Nanobody edits against a Streptomyces Imm50 family immunity protein

Target, an Imm50 family immunity protein from Streptomyces (possibly one domain of it): MSASDWHRTLDHLGELGDLYETLPPLNLCDPFYVHFDEREESVTVGFTTTVEPSAPPPGWLENAVNTVEFYLLFSGVAEARVFGWGPAQAQHAGLAVKDGRVLATLGNPGTGVEFRARSVHVSKTRVYKAAVSP

Starting nanobody, numbered sequentially along the chain: QVQLVESGGGLVQPGGSLRLSCAASGFGFSVNAMGWYRQAPGKQRELVARFVRGGITNYADSVKGRFTISGDNAKNTVYLQMNSLKPEDTAVYYCNAVVKGLGLFSRLEQYWGQGTQVTVSS

All structures and binding outcomes here were predicted by computation, and none was measured.

Trial 1. The binder received tyrosine in place of Arg53 and proline in place of Gly54, both in CDR2. Arg53 had salt-bridged to target Asp30, hydrogen-bonded to the Asn27 backbone and packed against Leu28, which Gly54 only grazed. Predicted affinity fell sharply from the starting design. No reliable binding pose emerged; a bulky ring beside a rigid proline may have distorted the loop.

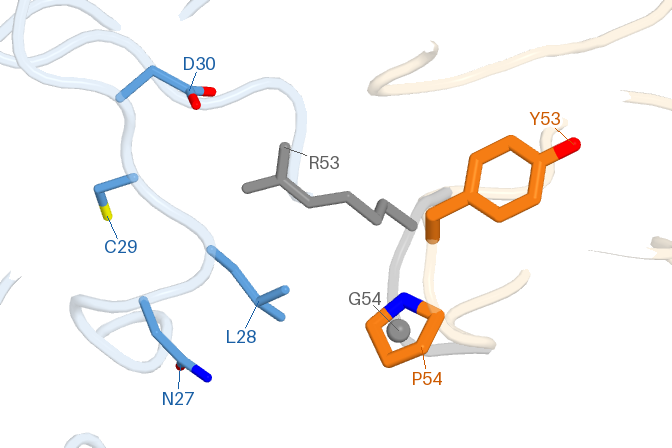
Tyrosine in place of Arg53 and proline in place of Gly54 near target Asn27, Leu28 and Asp30, with old side chains gray, new ones orange and target residues blue. In every panel, a dashed line is a polar contact in that particular model; the discussion ignores those that don't recur across predictions.

Trial 2. Asparagine went in place of Arg53, the partner of target Asp30, and lysine in place of CDR3's Leu102, which lay against target Pro87. The variant came out behind in the prediction. Asn53 barely reached Leu28, and Lys102 barely reached Pro87 and Gln89. Binder Lys100 picked up a salt bridge to Asp30, apparently too little compensation.

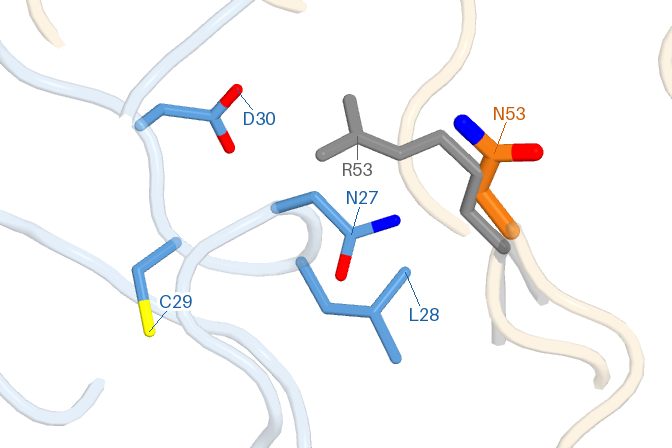
Asparagine in place of Arg53, with target Asn27, Leu28 and Asp30.

Trial 3. The edits were glycine in place of Ala33, which touched target Thr50, and lysine in place of Leu104, which packed on target Ala90 and Thr111 and shared a backbone hydrogen bond with Ala88. Predicted affinity dropped steeply, and the binder could not be placed with confidence. Both edits removed nonpolar surface, and the lysine may have put a charge somewhere poorly solvated.

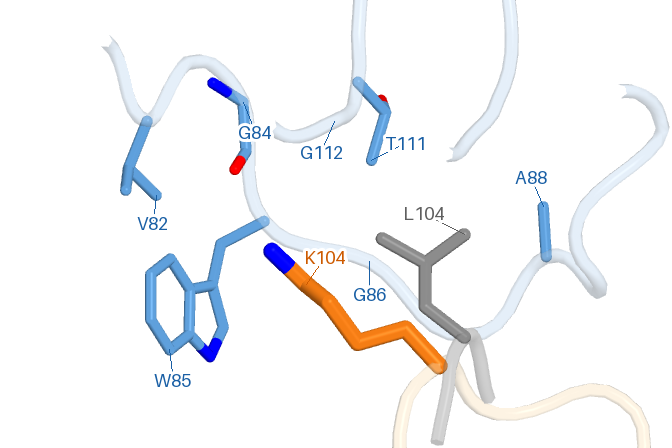
Lysine in place of Leu104, overlaid on the earlier pose near target Trp85, Ala88 and Thr111.

Trial 4. This trial put arginine in place of CDR1's Asn32, which hydrogen-bonded to target Asp30, and valine in place of Leu102, beside target Pro87. It came out ahead in the prediction and became the incumbent. Arg32 packed and salt-bridged with Asp30, and its backbone hydrogen-bonded to target Thr50, while Val102 kept the Pro87 contact. The charge pairing was a plausible cause, though valine may have contributed.

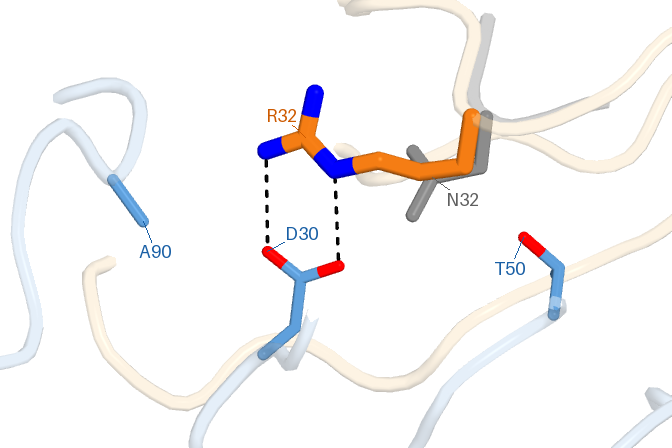
Arginine in place of Asn32, with target Asp30, Thr50 and Ala90.

Trial 5. Phenylalanine was tried in place of Arg53, still paired with target Asp30, and tryptophan in place of Phe105, which nestled among target Pro31, Phe32, Tyr33, Val34, Leu106 and Val113. The prediction put this far behind the incumbent. Phe53 hardly touched Leu28, and Trp105 lost Leu106 and Val113, suggesting that the larger ring sat less deeply in this hydrophobic pocket.

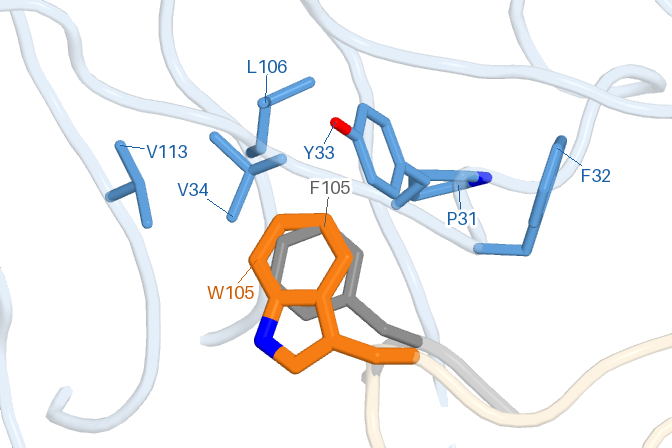
Tryptophan in place of Phe105, with target Pro31, Phe32, Tyr33, Val34, Leu106 and Val113.

Trial 6. The binder took glutamine in place of Phe29, which brushed target Gln89, and phenylalanine in place of Ile56, which packed on target Val51. Predicted affinity rose, and both edits were carried forward. Gln29 remained peripheral, but Phe56 spanned Leu28 and Val51, and binder Arg50 gained a salt bridge to Glu52. Broader coverage of that nonpolar patch probably helped.

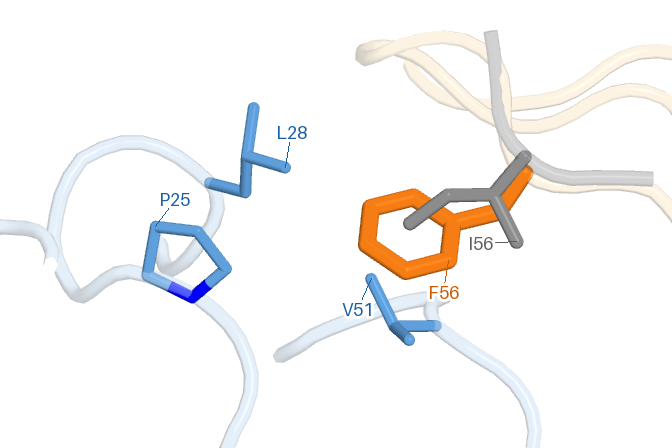
Phenylalanine in place of Ile56, with target Pro25, Leu28 and Val51.

Trial 7. Tyrosine went in place of Gly54, at the edge of target Leu28, and serine in place of Gln110. That glutamine had hydrogen-bonded to target Asn66 and the Ala130 backbone, packed on Ala130 and Val132, and paired its backbone with Ala131 and Ser133. Predicted affinity fell a long way. Tyr54 gained packing on Asn27 and Leu28, but Ser110 kept only the backbone pairing and Ala130 packing, probably being too short for glutamine's other bonds.

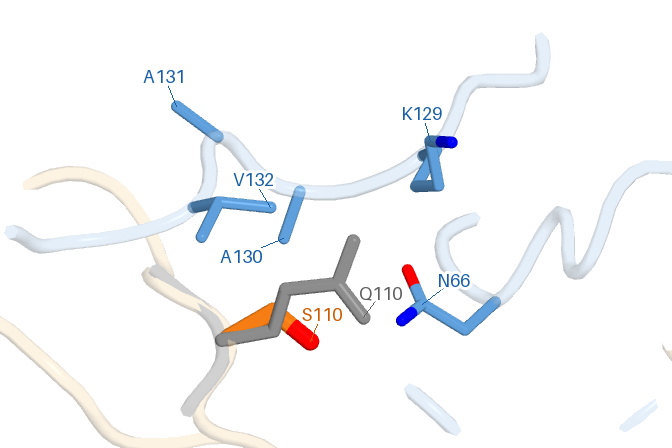
Serine in place of Gln110, with target Asn66, Ala130, Ala131 and Val132.

Trial 8. The edits were tyrosine in place of Arg32, salt-bridged to target Asp30, and histidine in place of Phe56, which covered target Leu28 and Val51. This pair came out far behind in the prediction, without a trustworthy pose. Losing the positive charge and making the ring at 56 more polar could each have hurt.

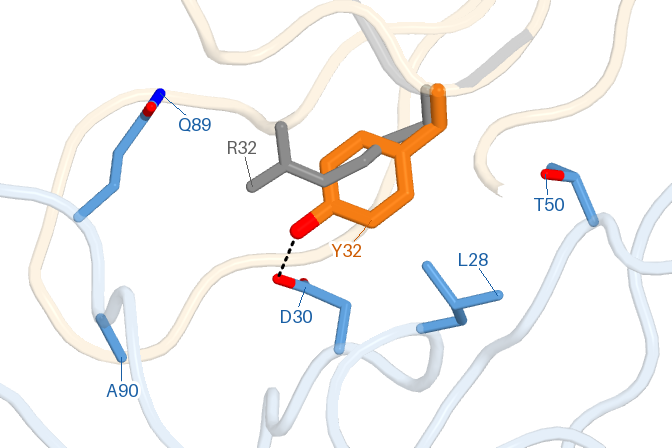
Tyrosine in place of Arg32, with target Leu28, Asp30 and Thr50.

Trial 9. Asparagine returned in place of Arg32, and leucine in place of Val102, at the contacts with target Asp30 and Pro87. Predicted affinity fell. Asn32 offered Asp30 only a hydrogen bond, and Leu102 scarcely met Pro87. This supported the pair from trial 4 without separating its members.

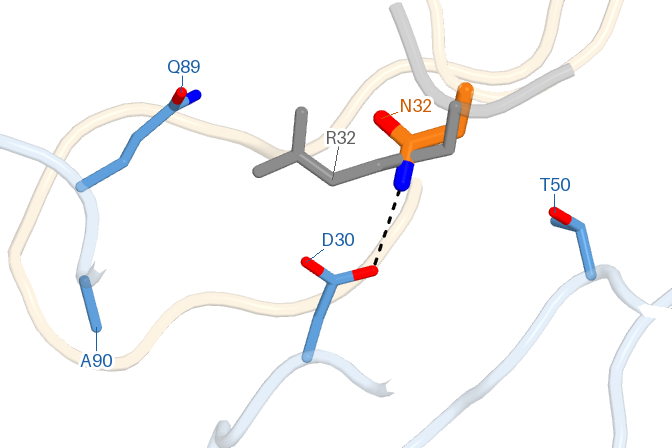
Asparagine in place of Arg32, with target Asp30, Thr50 and Gln89.

Trial 10. This trial placed isoleucine in place of Ser30, which by now only skimmed target Gln89, and serine in place of Leu108, which packed on target Thr48. The incumbent stayed far ahead in the prediction. Ile30 packed on Gln89, but Ser108 barely reached Thr48, and binder Gln110 lost hydrogen bonds to Ala130 and Ala131. Leucine may have braced this end of CDR3.

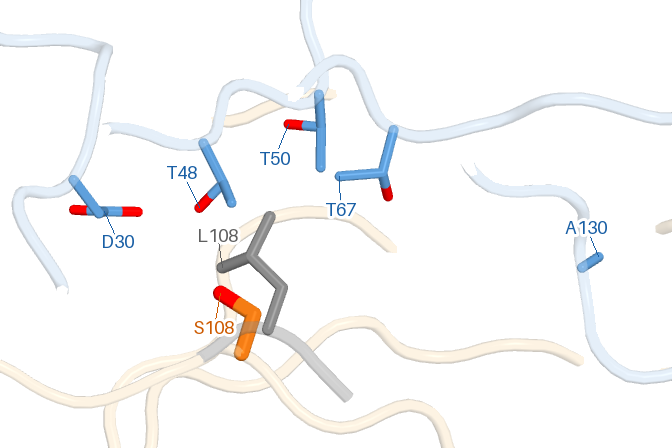
Serine in place of Leu108, with target Asp30, Thr48 and Ala130.

Trial 11. Aspartate was tried in place of Ser30, near target Gln89, and tyrosine in place of Phe105, then against target Pro31, Phe32, Val34 and Val113. The variant came out behind in the prediction. The new aspartate found no stable partner, and binder Lys100 and Gly101 let go of Gln89. Tyr105 gained Tyr33 but lost Pro31 and Val113, perhaps because its hydroxyl resisted burial.

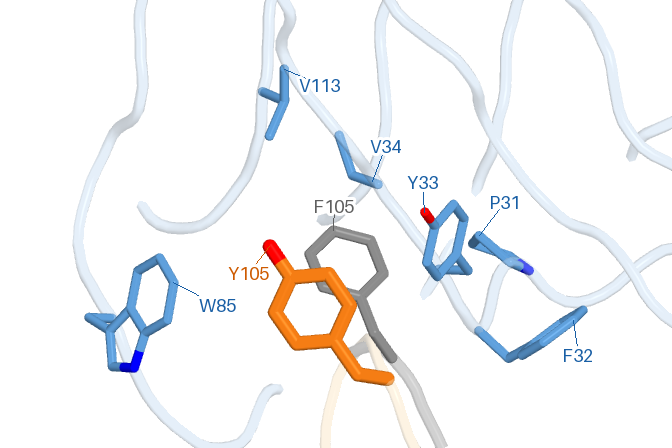
Tyrosine in place of Phe105, with target Pro31, Phe32, Tyr33, Val34 and Val113.

Trial 12. The binder received histidine in place of Arg53, which contacted target Leu28 and Asp30, and tyrosine in place of Gly103, whose backbone hydrogen-bonded to target Pro87. Predicted affinity rose, making this the incumbent. His53 kept Leu28 without the salt bridge, which was evidently dispensable here, perhaps because Arg32 also paired with Asp30. Tyr103 lay on Gly86 and Pro87, while binder Val102 gained a backbone bond to Ala88 and Leu104 reached Pro31. The added packing plausibly outweighed the bonds Lys100 and Gly101 lost to Gln89.

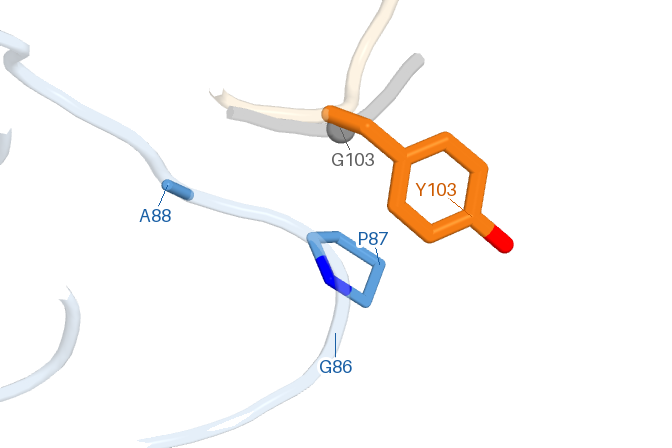
Tyrosine in place of Gly103, with target Gly86, Pro87 and Ala88.

Trial 13. Threonine went in place of Arg50, and asparagine in place of Ser106. Arg50 had salt-bridged to target Glu52 and hydrogen-bonded to the backbones of target Thr50 and Asn66, whereas Ser106 merely brushed target Pro31 and Phe32. Predicted affinity plunged, and no dependable pose was found. Threonine, short and uncharged, was the likelier cause.

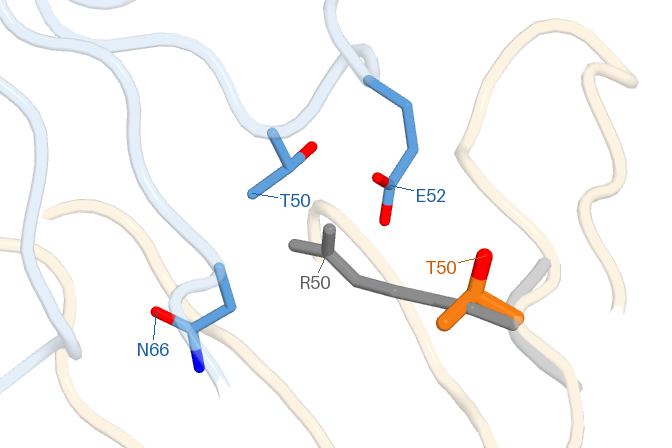
Threonine in place of Arg50, overlaid on the earlier pose near target Thr50, Glu52 and Asn66.

Trial 14. The edits were phenylalanine in place of Leu104, now packed on target Pro31, Gln91, Leu106 and Gly107, and proline in place of Tyr111, which packed and hydrogen-bonded with target Ser133. The design came out far behind in the prediction. Phe104 kept most of leucine's contacts, but Pro111 held nothing steadily, and binder Val52 and Phe56 lost Val51. Proline may have disturbed the backbone and shifted the whole binder.

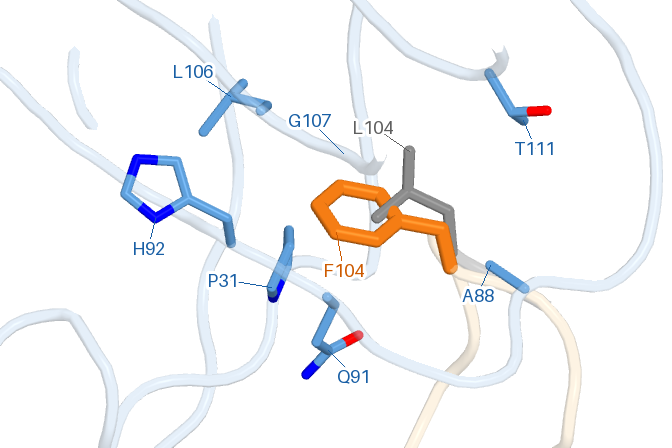
Phenylalanine in place of Leu104, with target Pro31, Gln91, Leu106 and Gly107.

Trial 15. Tyrosine was again tried in place of Phe105, in the target's hydrophobic pocket, now with histidine in place of Leu108, against target Thr48. Predicted affinity went down. His108 added hydrogen bonds to Asp30 and Thr48, but Tyr105 retained only Phe32 and Val34, and binder Arg107 lost its bond to Tyr128. The hydroxyl again seemed a poor fit.

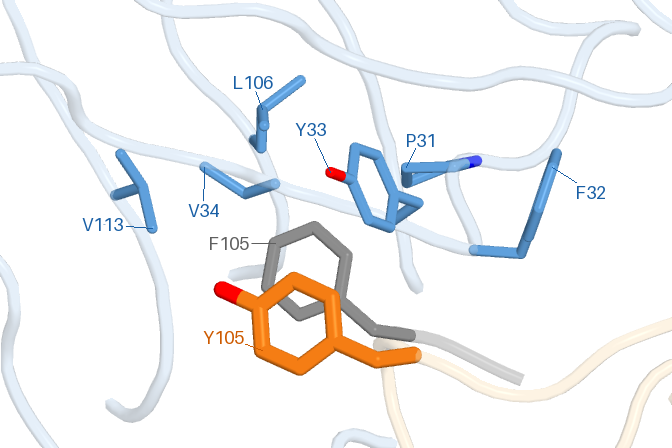
Tyrosine in place of Phe105, with target Pro31, Phe32, Val34, Leu106 and Val113.

Trial 16. This trial put leucine in place of Arg50, the partner of target Glu52, and leucine in place of Lys100, which packed on target Asp30 and hydrogen-bonded to the Pro31 backbone. It landed far behind in the prediction, with its pose unresolved. Both edits removed positive charge near target acids, and leucine could not supply the side-chain hydrogen bonds.

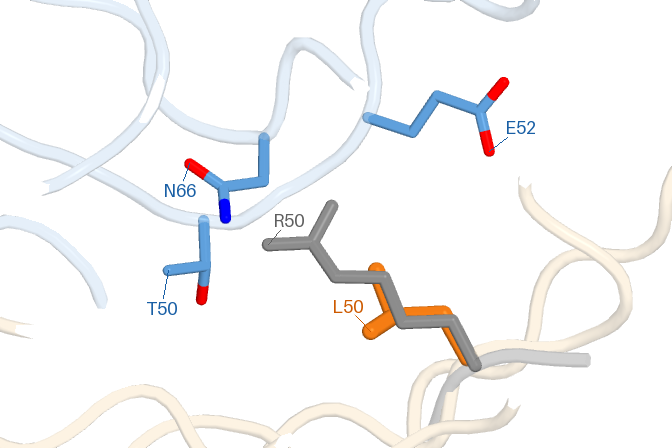
Leucine in place of Arg50, with target Thr50, Glu52 and Asn66.

Trial 17. Serine went in place of Gln29, which skimmed target Gln89 and Ala90, and phenylalanine in place of Gln110, which bonded to target Asn66 and the stretch from Ala130 to Ser133. Predicted affinity fell. Ser29 had no lasting contact, and Phe110 packed on Thr67 and Ala130 but lost glutamine's hydrogen bonds, which packing apparently could not replace.

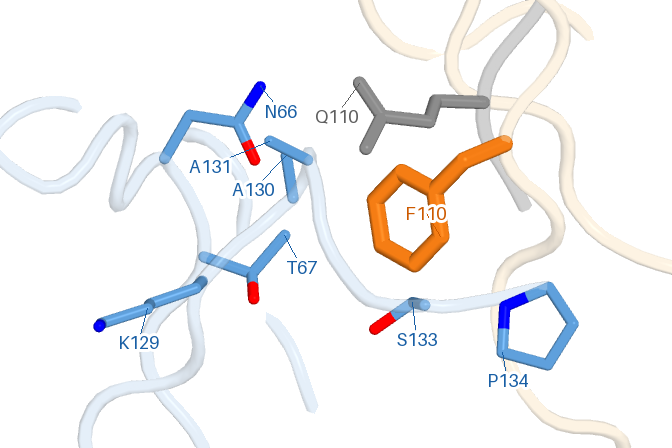
Phenylalanine in place of Gln110, with target Asn66, Thr67, Ala130, Ala131 and Ser133.

The best design came from trial 12 and carried Gln29, Arg32, His53, Phe56, Val102 and Tyr103. It finished far ahead of the start in the prediction, with a confidently modelled interface.

Its sequence: QVQLVESGGGLVQPGGSLRLSCAASGFGQSVRAMGWYRQAPGKQRELVARFVHGGFTNYADSVKGRFTISGDNAKNTVYLQMNSLKPEDTAVYYCNAVVKGVYLFSRLEQYWGQGTQVTVSS

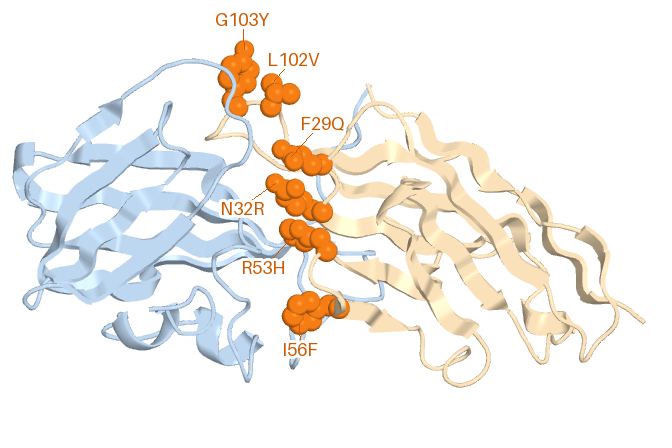
The final complex, with the target pale blue, the binder pale orange and side chains changed from the start as orange spheres.

Because edits came in pairs, preferences at single positions remain inferences. The predictions favor long, positive binder side chains facing the target's acids: Arg32 and Lys100 at Asp30, Arg50 at Glu52, and the never-edited Arg107 at Glu69. They favor nonpolar packing from binder Phe105 in the pocket around target Pro31, Val34 and Val113, with Leu104 beside it and Leu108 on Thr48. Rings suited the flanking patches, Phe56 over target Leu28 and Val51 and Tyr103 over Gly86 and Pro87, next to a compact Val102. Binder Gln110 and Tyr111 supplied hydrogen bonds to the target's C-terminal stretch.

The predictions disfavor designs that remove the charge at binder position 32 or 50, enlarge the ring at 105, make 104 or 108 polar, replace Gln110, or put proline at 54 or 111. At 53, histidine was accepted, while asparagine, phenylalanine and tyrosine appeared only in designs that came out behind.